The target was a bacterial toxin of the PemK/MazF family, from a type II toxin-antitoxin system. Its binding site consisted largely of loops, bordered by strand and helix residues. The binder was a 118-residue nanobody, numbered here sequentially along the chain.

Target sequence: MITFNKGDVILIPFPFTDLSATKQRPAVIISSDQFNNNHKDIIVMAITSQVPSQIPEDEYLLSSADMKTSGLPRKSVIKLGKVVTMNQSLIIKKLGKIPNNTVTSILNQFNVSIVRHQPVP

Starting nanobody: QVQLQESGGGLVQAGGSLRLSCAASAANFSDLGMGWYRQAPGKERAAAAAAFTETIKLAADSVKGRFTISRDNAKNTVYLQMNSLKPEDTAVYYCAAQDARDYDKLYWGQGTQVTVSS

Backbone model:
Amino acid sequence: MITFNKGDVILIPFPFTDLSATKQRPAVIISSDQFNNNHKDIIVMAITSQVPSQIPEDEYLLSSADMKTSGLPRKSVIKLGKVVTMNQSLIIKKLGKIPNNTVTSILNQFNVSIVRHQPVP
Amino acid sequence: QVQLQESGGGLVQAGGSLRLSCAASAANFSDLGMGWYRQAPGKERAAAAAAFTETIKLAADSVKGRFTISRDNAKNTVYLQMNSLKPEDTAVYYCAAQDARDYDKLYWGQGTQVTVSS
């Protein structure tokens, strides 16, 4: 049995709209190993190769070190606002993994930038 | 490089069935997300069904229960079994492939015409 862990980079069906587009997209698992082992669902963030010239606060640029183990074919960002819950049975395959400290950085930025965003005076 | 060739289209009466086939020329077919799209006259091309593995498959609501996608990785082939056909299913049907390593690109076949008469 293949198990999926926090920080794994996986391929999933395109999860953000109705199936009108039949595509697969990479994502990173952000839910903990305990959560993943106790639920049929996992929580992921979408990944895109559409890297903007300036990285907005709701995106995280993967470093060269992150890319080395990720299995991603090109420079990519994690879309911190594209959080999806999905059934583990829909995971198409595992591509690789990003470092645990990078997952921690991603979650800290998600919390600061999206969940707790403080007003600019 | 991925090349796709559809077959099995044609004229069929409402309530009938057709089976479409798509043969792929690709180095690693099992890594491709395979799908069927259709384009009715005057409409945009829309997804009908996808097979990401032999077991992970999705279908559009408009065809659920009537269309079944399947794939045979050993034969580099994907199929669309189309049952209970309606005139509104009349369209050009396109096979499509997406390589996991190139998220932004779909490879397309030339299309096969399906015409459903009343």

Every structure and effect described here was computed, and none was measured. Nanobody residues are spelled out in full below, while three-letter names such as Thr22 always belong to the target.

The first variant changed isoleucine 56 to valine and leucine 58 to arginine in CDR2, and glutamine 98 to threonine and leucine 106 to tyrosine in CDR3. The old residues had, respectively, packed against Leu90 and Ile92, grazed Pro13 and Leu19, hydrogen-bonded to Gln24, and rested on Lys23. With these mutations, the starting design was predicted to be outperformed, and all four were carried forward.

In a shifted pose, valine kept the same hydrophobic partners, while arginine lay against Phe16 and bonded to the Phe14 backbone. Threonine hydrogen-bonded to Thr22 and its backbone, and tyrosine added a bond to the Leu19 backbone. Framework tyrosine 37 also reached Asp18. Backbone groups in loops are often free to accept polar partners, so this wider grip plausibly explained the gain, though no single mutation could be credited.

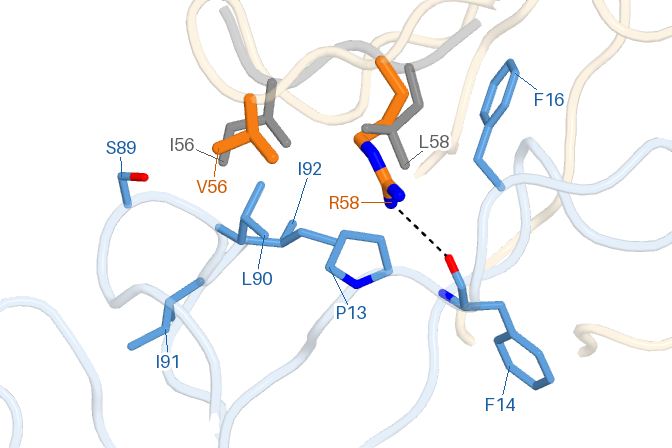
Isoleucine 56 to valine and leucine 58 to arginine near Phe14, Phe16, Leu90 and Ile92, with old side chains gray, new ones orange and target residues blue. Throughout, dashed lines are the polar contacts of just the one model drawn; some don't hold up in repeat predictions, and the text doesn't count them.

The next variant changed glycine 33 to leucine and methionine 34 to glutamine, both CDR1 positions that grazed Thr22, and aspartate 104 to tryptophan, a CDR3 position without a steady partner. Predicted binding came out far weaker than for the running best. No reliable complex emerged, perhaps because the added bulk could not be accommodated.

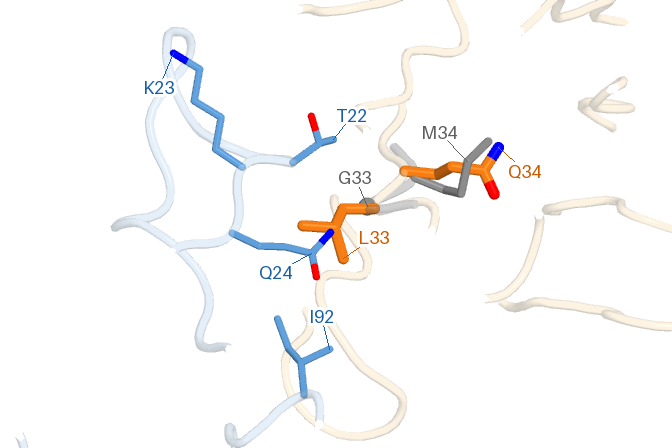
Glycine 33 to leucine and methionine 34 to glutamine, overlaid on the earlier pose near Thr22 and Gln24.

Arginine 58 to glutamate, threonine 98 to glutamine and arginine 101 to aspartate altered residues that had bonded to Phe14, Thr22 and Arg74, respectively. Modelled binding afterwards was much weaker, and the nanobody found no convincing placement. Two charge reversals and a longer side chain beside Thr22 were all possible causes.

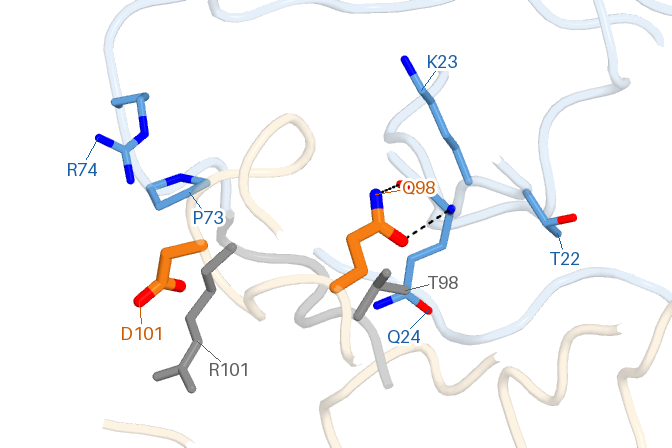
Threonine 98 to glutamine and arginine 101 to aspartate, with Thr22 and Arg74.

Phenylalanine 52 to proline, in CDR2, replaced a ring that touched Pro13, Thr22, Gln24 and Ile92. With it came threonine 98 to methionine, alanine 100 to threonine and tyrosine 106 to glycine, at residues contacting Thr22, Gln24, and Leu19 and Lys23, respectively. The variant showed a large loss in computed affinity. Its docking was unresolved, probably because several anchors disappeared together.

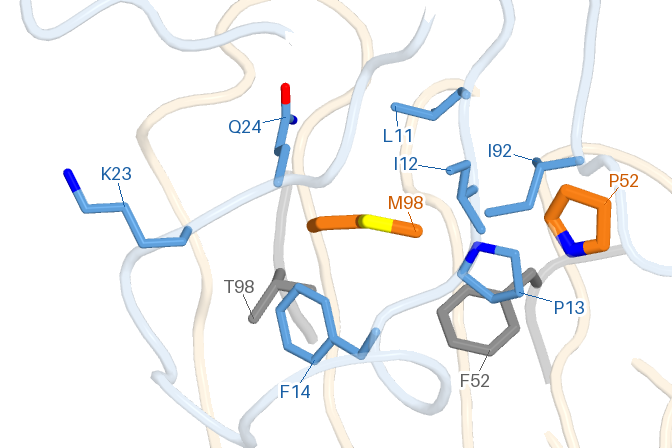
Phenylalanine 52 to proline and threonine 98 to methionine, with Pro13, Gln24 and Ile92.

Another variant combined alanine 59 to valine, threonine 98 to asparagine and tyrosine 103 to phenylalanine. The threonine had bonded to Thr22, whereas the alanine only brushed Phe16 and the tyrosine skimmed Lys23 and its surroundings. The running best was predicted to remain the better binder. Phenylalanine found Pro26 and valine changed little. Asparagine still touched Thr22 and gained a backbone bond to Gln24, but it lacked threonine's hydrogen bonds, a likely cost.

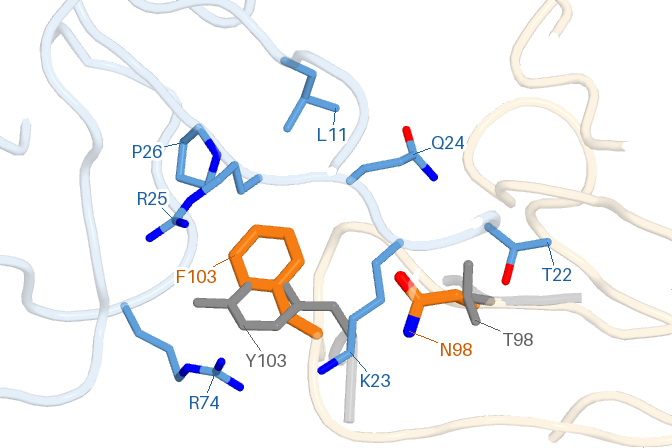
Tyrosine 103 to phenylalanine and threonine 98 to asparagine, with Thr22, Gln24 and Pro26.

Aspartate 31 to asparagine, in CDR1, neutralized the salt-bridge partner of Lys93. It was joined by phenylalanine 52 to leucine, at the ring against Pro13 and Ile92, and tyrosine 103 to aspartate, at a light contact. Computed binding came out far below that of the running best, with no dependable arrangement of the proteins. Even chemically conservative replacements may have given up needed charge and shape.

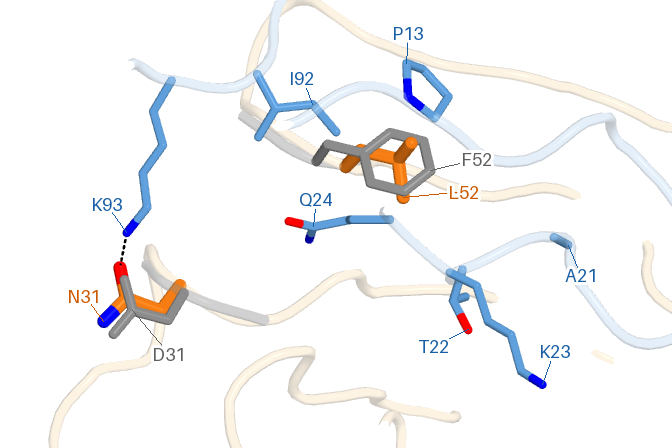
Phenylalanine 52 to leucine and aspartate 31 to asparagine, with Pro13, Ile92 and Lys93.

Aspartate 104 to threonine was tested alone, at a residue with no consistent target contact. Predicted binding after this mutation was weaker. Threonine hydrogen-bonded to Arg74, but the nanobody moved, separating tyrosine 37 from Asp18 and breaking the backbone bond from aspartate 31 to Gln24. The new contact apparently did not repay those losses.

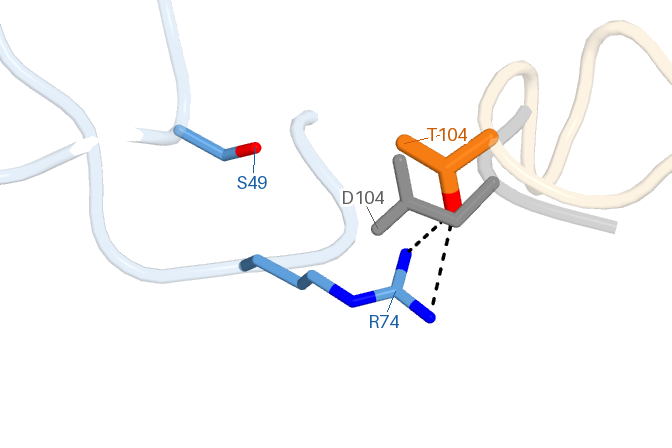
Aspartate 104 to threonine near Ser49 and Arg74, with the old nanobody overlaid on the new pose.

Arginine 58 to serine shortened the side chain that reached Phe14 and Phe16. This variant registered a loss in modelled affinity. Serine bonded to the Ala21 backbone instead, and the pose shifted, again sacrificing those Asp18 and Gln24 bonds. Arginine's length, which lets it cover an aromatic ring while donating a hydrogen bond, probably helped hold the orientation.

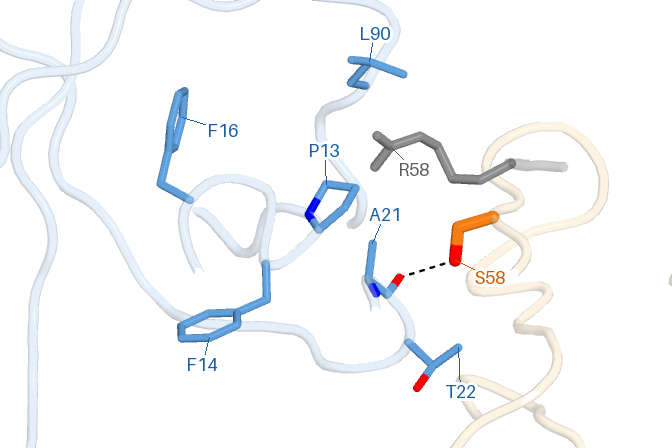
Arginine 58 to serine, with Phe14, Phe16 and Ala21.

Methionine 34 to tyrosine and alanine 59 to methionine, both at marginal contacts, were combined with threonine 98 to leucine and tyrosine 106 to glutamine, at the hydrogen-bond partners of Thr22 and Leu19. The prediction left the running best ahead. In a displaced pose, leucine only grazed Thr22 and Gln24, and the other three had no lasting contacts. Losing both hydroxyl-bearing anchors was a reasonable explanation.

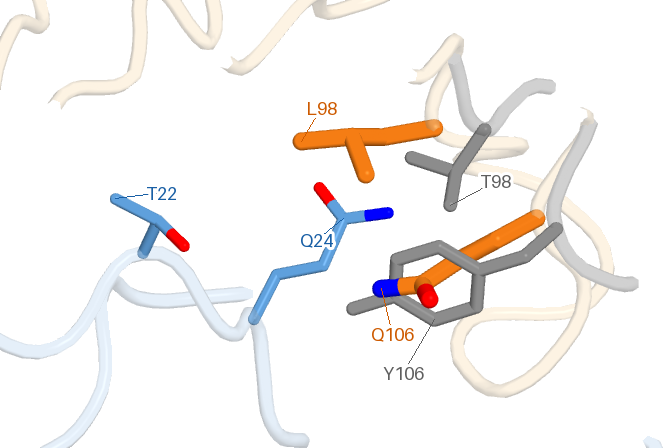
Threonine 98 to leucine and tyrosine 106 to glutamine near Thr22 and Gln24, with the old nanobody overlaid on the new pose.

Glycine 33 to glutamate and glycine 35 to leucine added side chains close to Thr22, while tyrosine 103 to glutamate replaced a loosely engaged ring. Expected binding came out far weaker than for the running best. No trustworthy complex formed in the model, suggesting that the glycines may have provided necessary room.

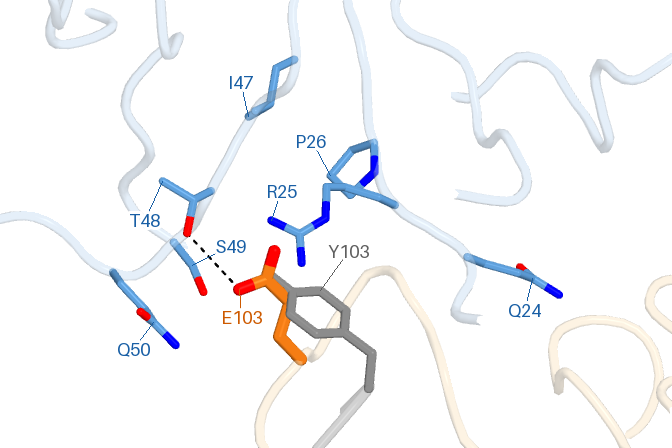
Tyrosine 103 to glutamate, with Gln24, Thr48 and Ser49.

Aspartate 31 to alanine, arginine 58 to isoleucine and threonine 98 to isoleucine replaced the polar partners of Lys93, Phe14 and Thr22. Computed binding afterwards was much weaker. The pose changed, alanine lost touch with the target, and isoleucines 58 and 98 settled on Thr22 and Gln24. Hydrophobic packing seemed a poor substitute for the salt bridge and hydrogen bonds.

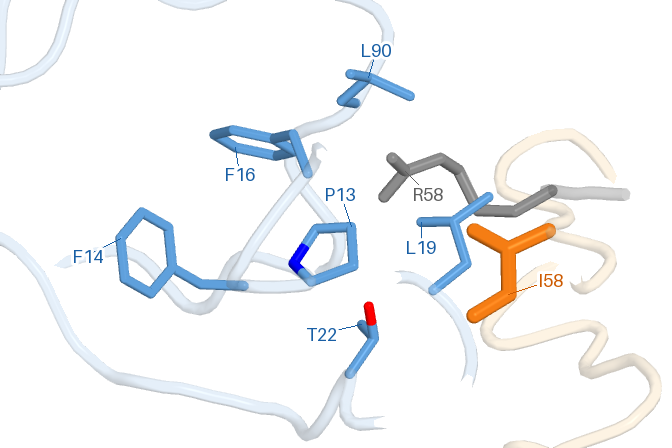
Arginine 58 to isoleucine, with Phe14, Phe16 and Thr22.

Phenylalanine 52 to serine removed only the ring lying among Pro13, Thr22, Gln24 and Ile92. The variant suffered a large loss in predicted affinity and could not be placed reliably. A small polar side chain presumably left this partly hydrophobic patch uncovered.

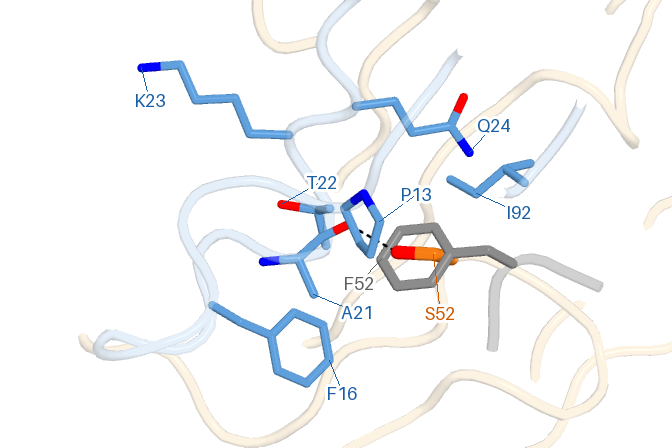
Phenylalanine 52 to serine, with Pro13, Thr22, Gln24 and Ile92.

Arginine 101 to serine altered a residue whose backbone bonded to Arg74. The running best was outperformed in the prediction, and this variant took its place. Serine made only slight contact with Arg74, so the contacts did not explain the gain. Removing a positive charge near the target's arginine may have eased repulsion.

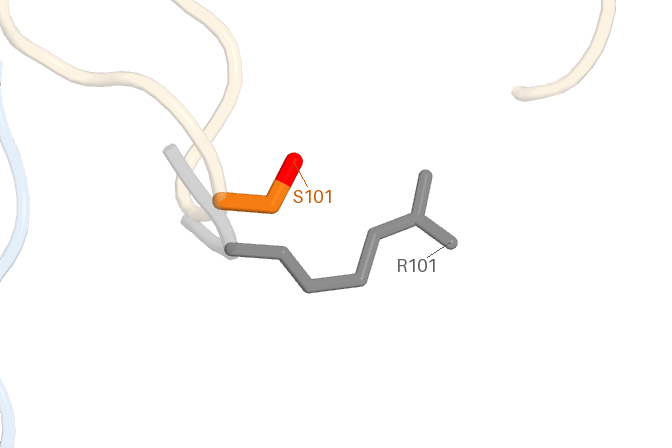
Arginine 101 to serine, with no target residue close enough to be drawn.

Alanine 100 to valine enlarged a residue resting on Gln24. Modelled binding came out far weaker than for the running best. Valine reached Leu11, but valine 56 lost Ile92, and tyrosine 103 lost the packing it had by then acquired on Phe14 and Lys23. In this version of CDR3, the branched side chain appeared to disturb other contacts.

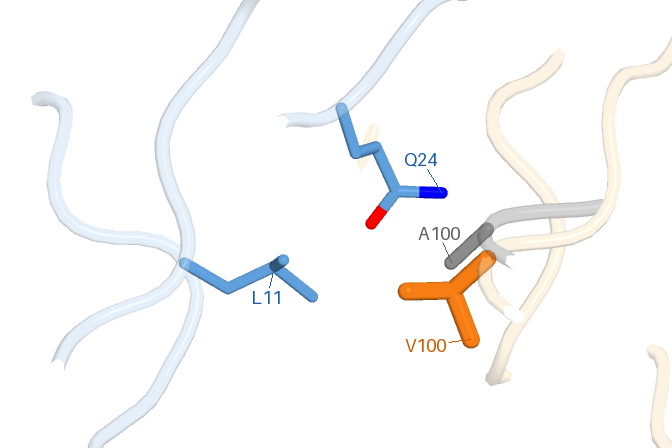
Alanine 100 to valine, with Leu11 and Gln24.

Glycine 35 to arginine and threonine 53 to leucine changed residues that skimmed Thr22 and Ile92. They accompanied tyrosine 103 to phenylalanine and tyrosine 106 to serine, at two rings lying on Lys23. Predicted binding afterwards was much weaker, with no credible docking. Crowding at position 35 or loss of the ring at 106 could have been responsible.

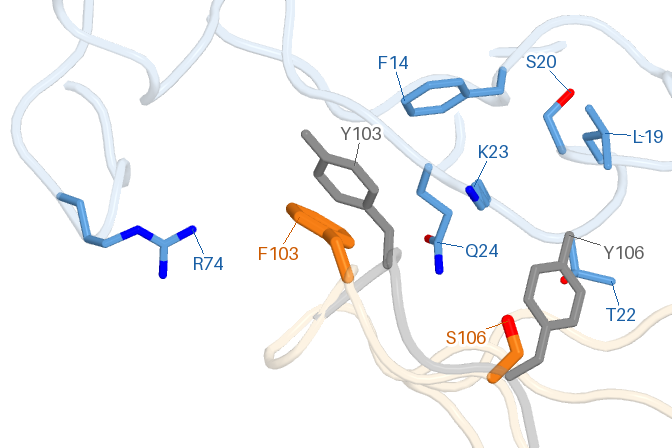
Tyrosine 103 to phenylalanine and tyrosine 106 to serine, overlaid on the earlier pose near Phe14, Leu19 and Lys23.

Phenylalanine 52 to glutamine, alanine 59 to isoleucine and alanine 100 to glutamine altered the ring on Pro13 and Ile92 and small contacts with Phe16 and Gln24. Computed affinity fell steeply, and the binding mode was undefined. This resembled every other variant lacking phenylalanine 52, making that mutation the leading suspect.

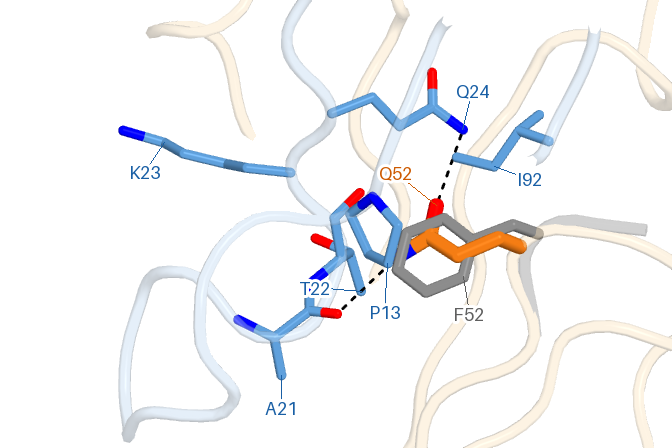
Phenylalanine 52 to glutamine, with Pro13, Gln24 and Ile92.

Aspartate 99 to serine changed a CDR3 residue with no regular partner. The running best was predicted to be roughly matched, and it was retained. Serine merely brushed Gln24, consistent with a position contributing little directly.

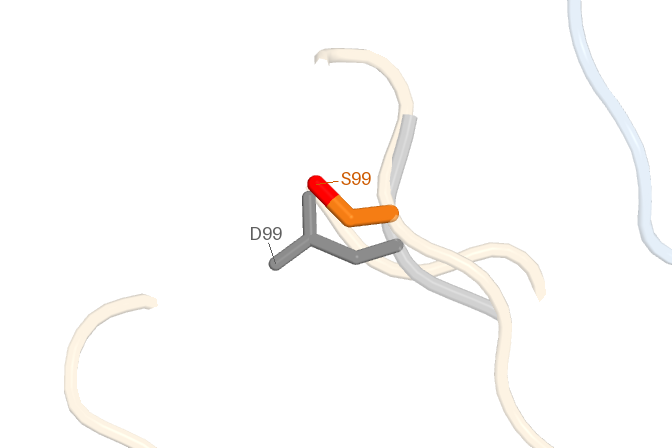
Aspartate 99 to serine, with no target residue close enough to be drawn.

Aspartate 99 to serine and alanine 100 to valine were then combined with tyrosine 103 to proline. The alanine had touched Gln24, and the tyrosine Phe14 and Lys23. Predicted binding came out stronger, and this became the running best. Valine now packed against both Leu11 and Gln24, while proline grazed Lys23 and serine made no steady contact. Since valine alone had been harmful, its neighbors probably helped the loop accommodate it, perhaps through proline's restricted backbone.

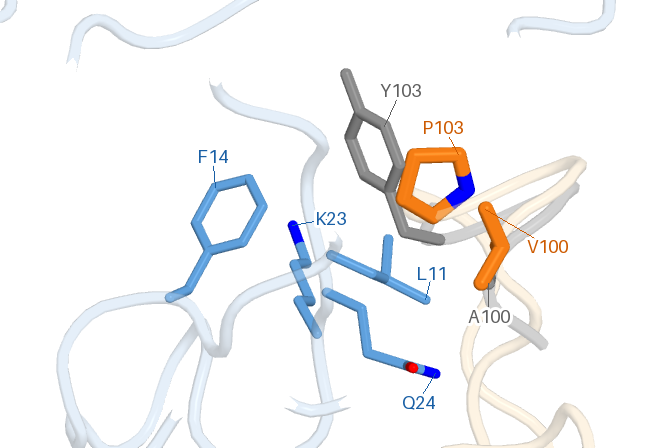
Tyrosine 103 to proline and alanine 100 to valine, with Leu11, Lys23 and Gln24.

Glycine 35 to threonine, threonine 98 to lysine and serine 101 to alanine changed two residues beside Thr22 and one whose backbone now bonded to Arg74. Modelled binding afterwards was far weaker, and no reliable pose was found. Crowding around Thr22 and loss of its hydrogen bonds were plausible causes.

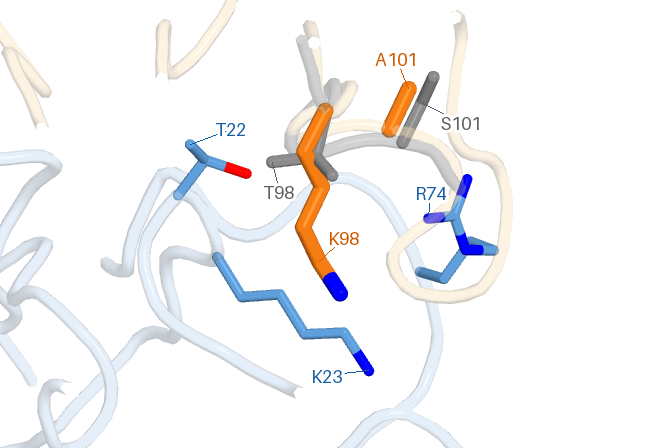
Threonine 98 to lysine and serine 101 to alanine, overlaid on the earlier pose near Thr22, Lys23 and Arg74.

The best design overall therefore carried valine 56, arginine 58, threonine 98, serine 99, valine 100, serine 101, proline 103 and tyrosine 106. It was predicted to bind far better than the starting nanobody, although its modelled interface was only moderately certain.

Final nanobody: QVQLQESGGGLVQAGGSLRLSCAASAANFSDLGMGWYRQAPGKERAAAAAAFTETVKRAADSVKGRFTISRDNAKNTVYLQMNSLKPEDTAVYYCAATSVSDPDKYYWGQGTQVTVSS

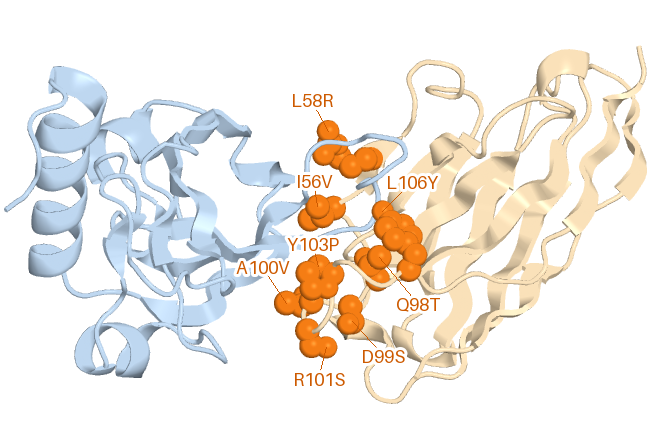
The final complex, with the target pale blue, the nanobody pale orange and side chains differing from the start as orange spheres.

The predictions favored a hydrophobic anchor surrounded by well-placed polar contacts. Phenylalanine 52 covered Pro13 and Ile92, with valine 56 on Leu90 and Ile92 and a long arginine 58 against Phe16. Hydroxyl-bearing side chains suited the target's loop: threonine 98 at Thr22, tyrosine 106 at the Leu19 and Ala21 backbone, and tyrosine 37 at Asp18. Aspartates 31 and 104 paired with Lys93 and Lys23. Serine was preferred to arginine at 101, and valine 100 was favored only alongside serine 99 and proline 103.

The predictions argued against shrinking phenylalanine 52 or arginine 58, and against new contacts that pulled the nanobody away from Asp18. They also disfavored replacing threonine 98 or enlarging glycines 33 and 35, although those mutations were only tested in combination with others.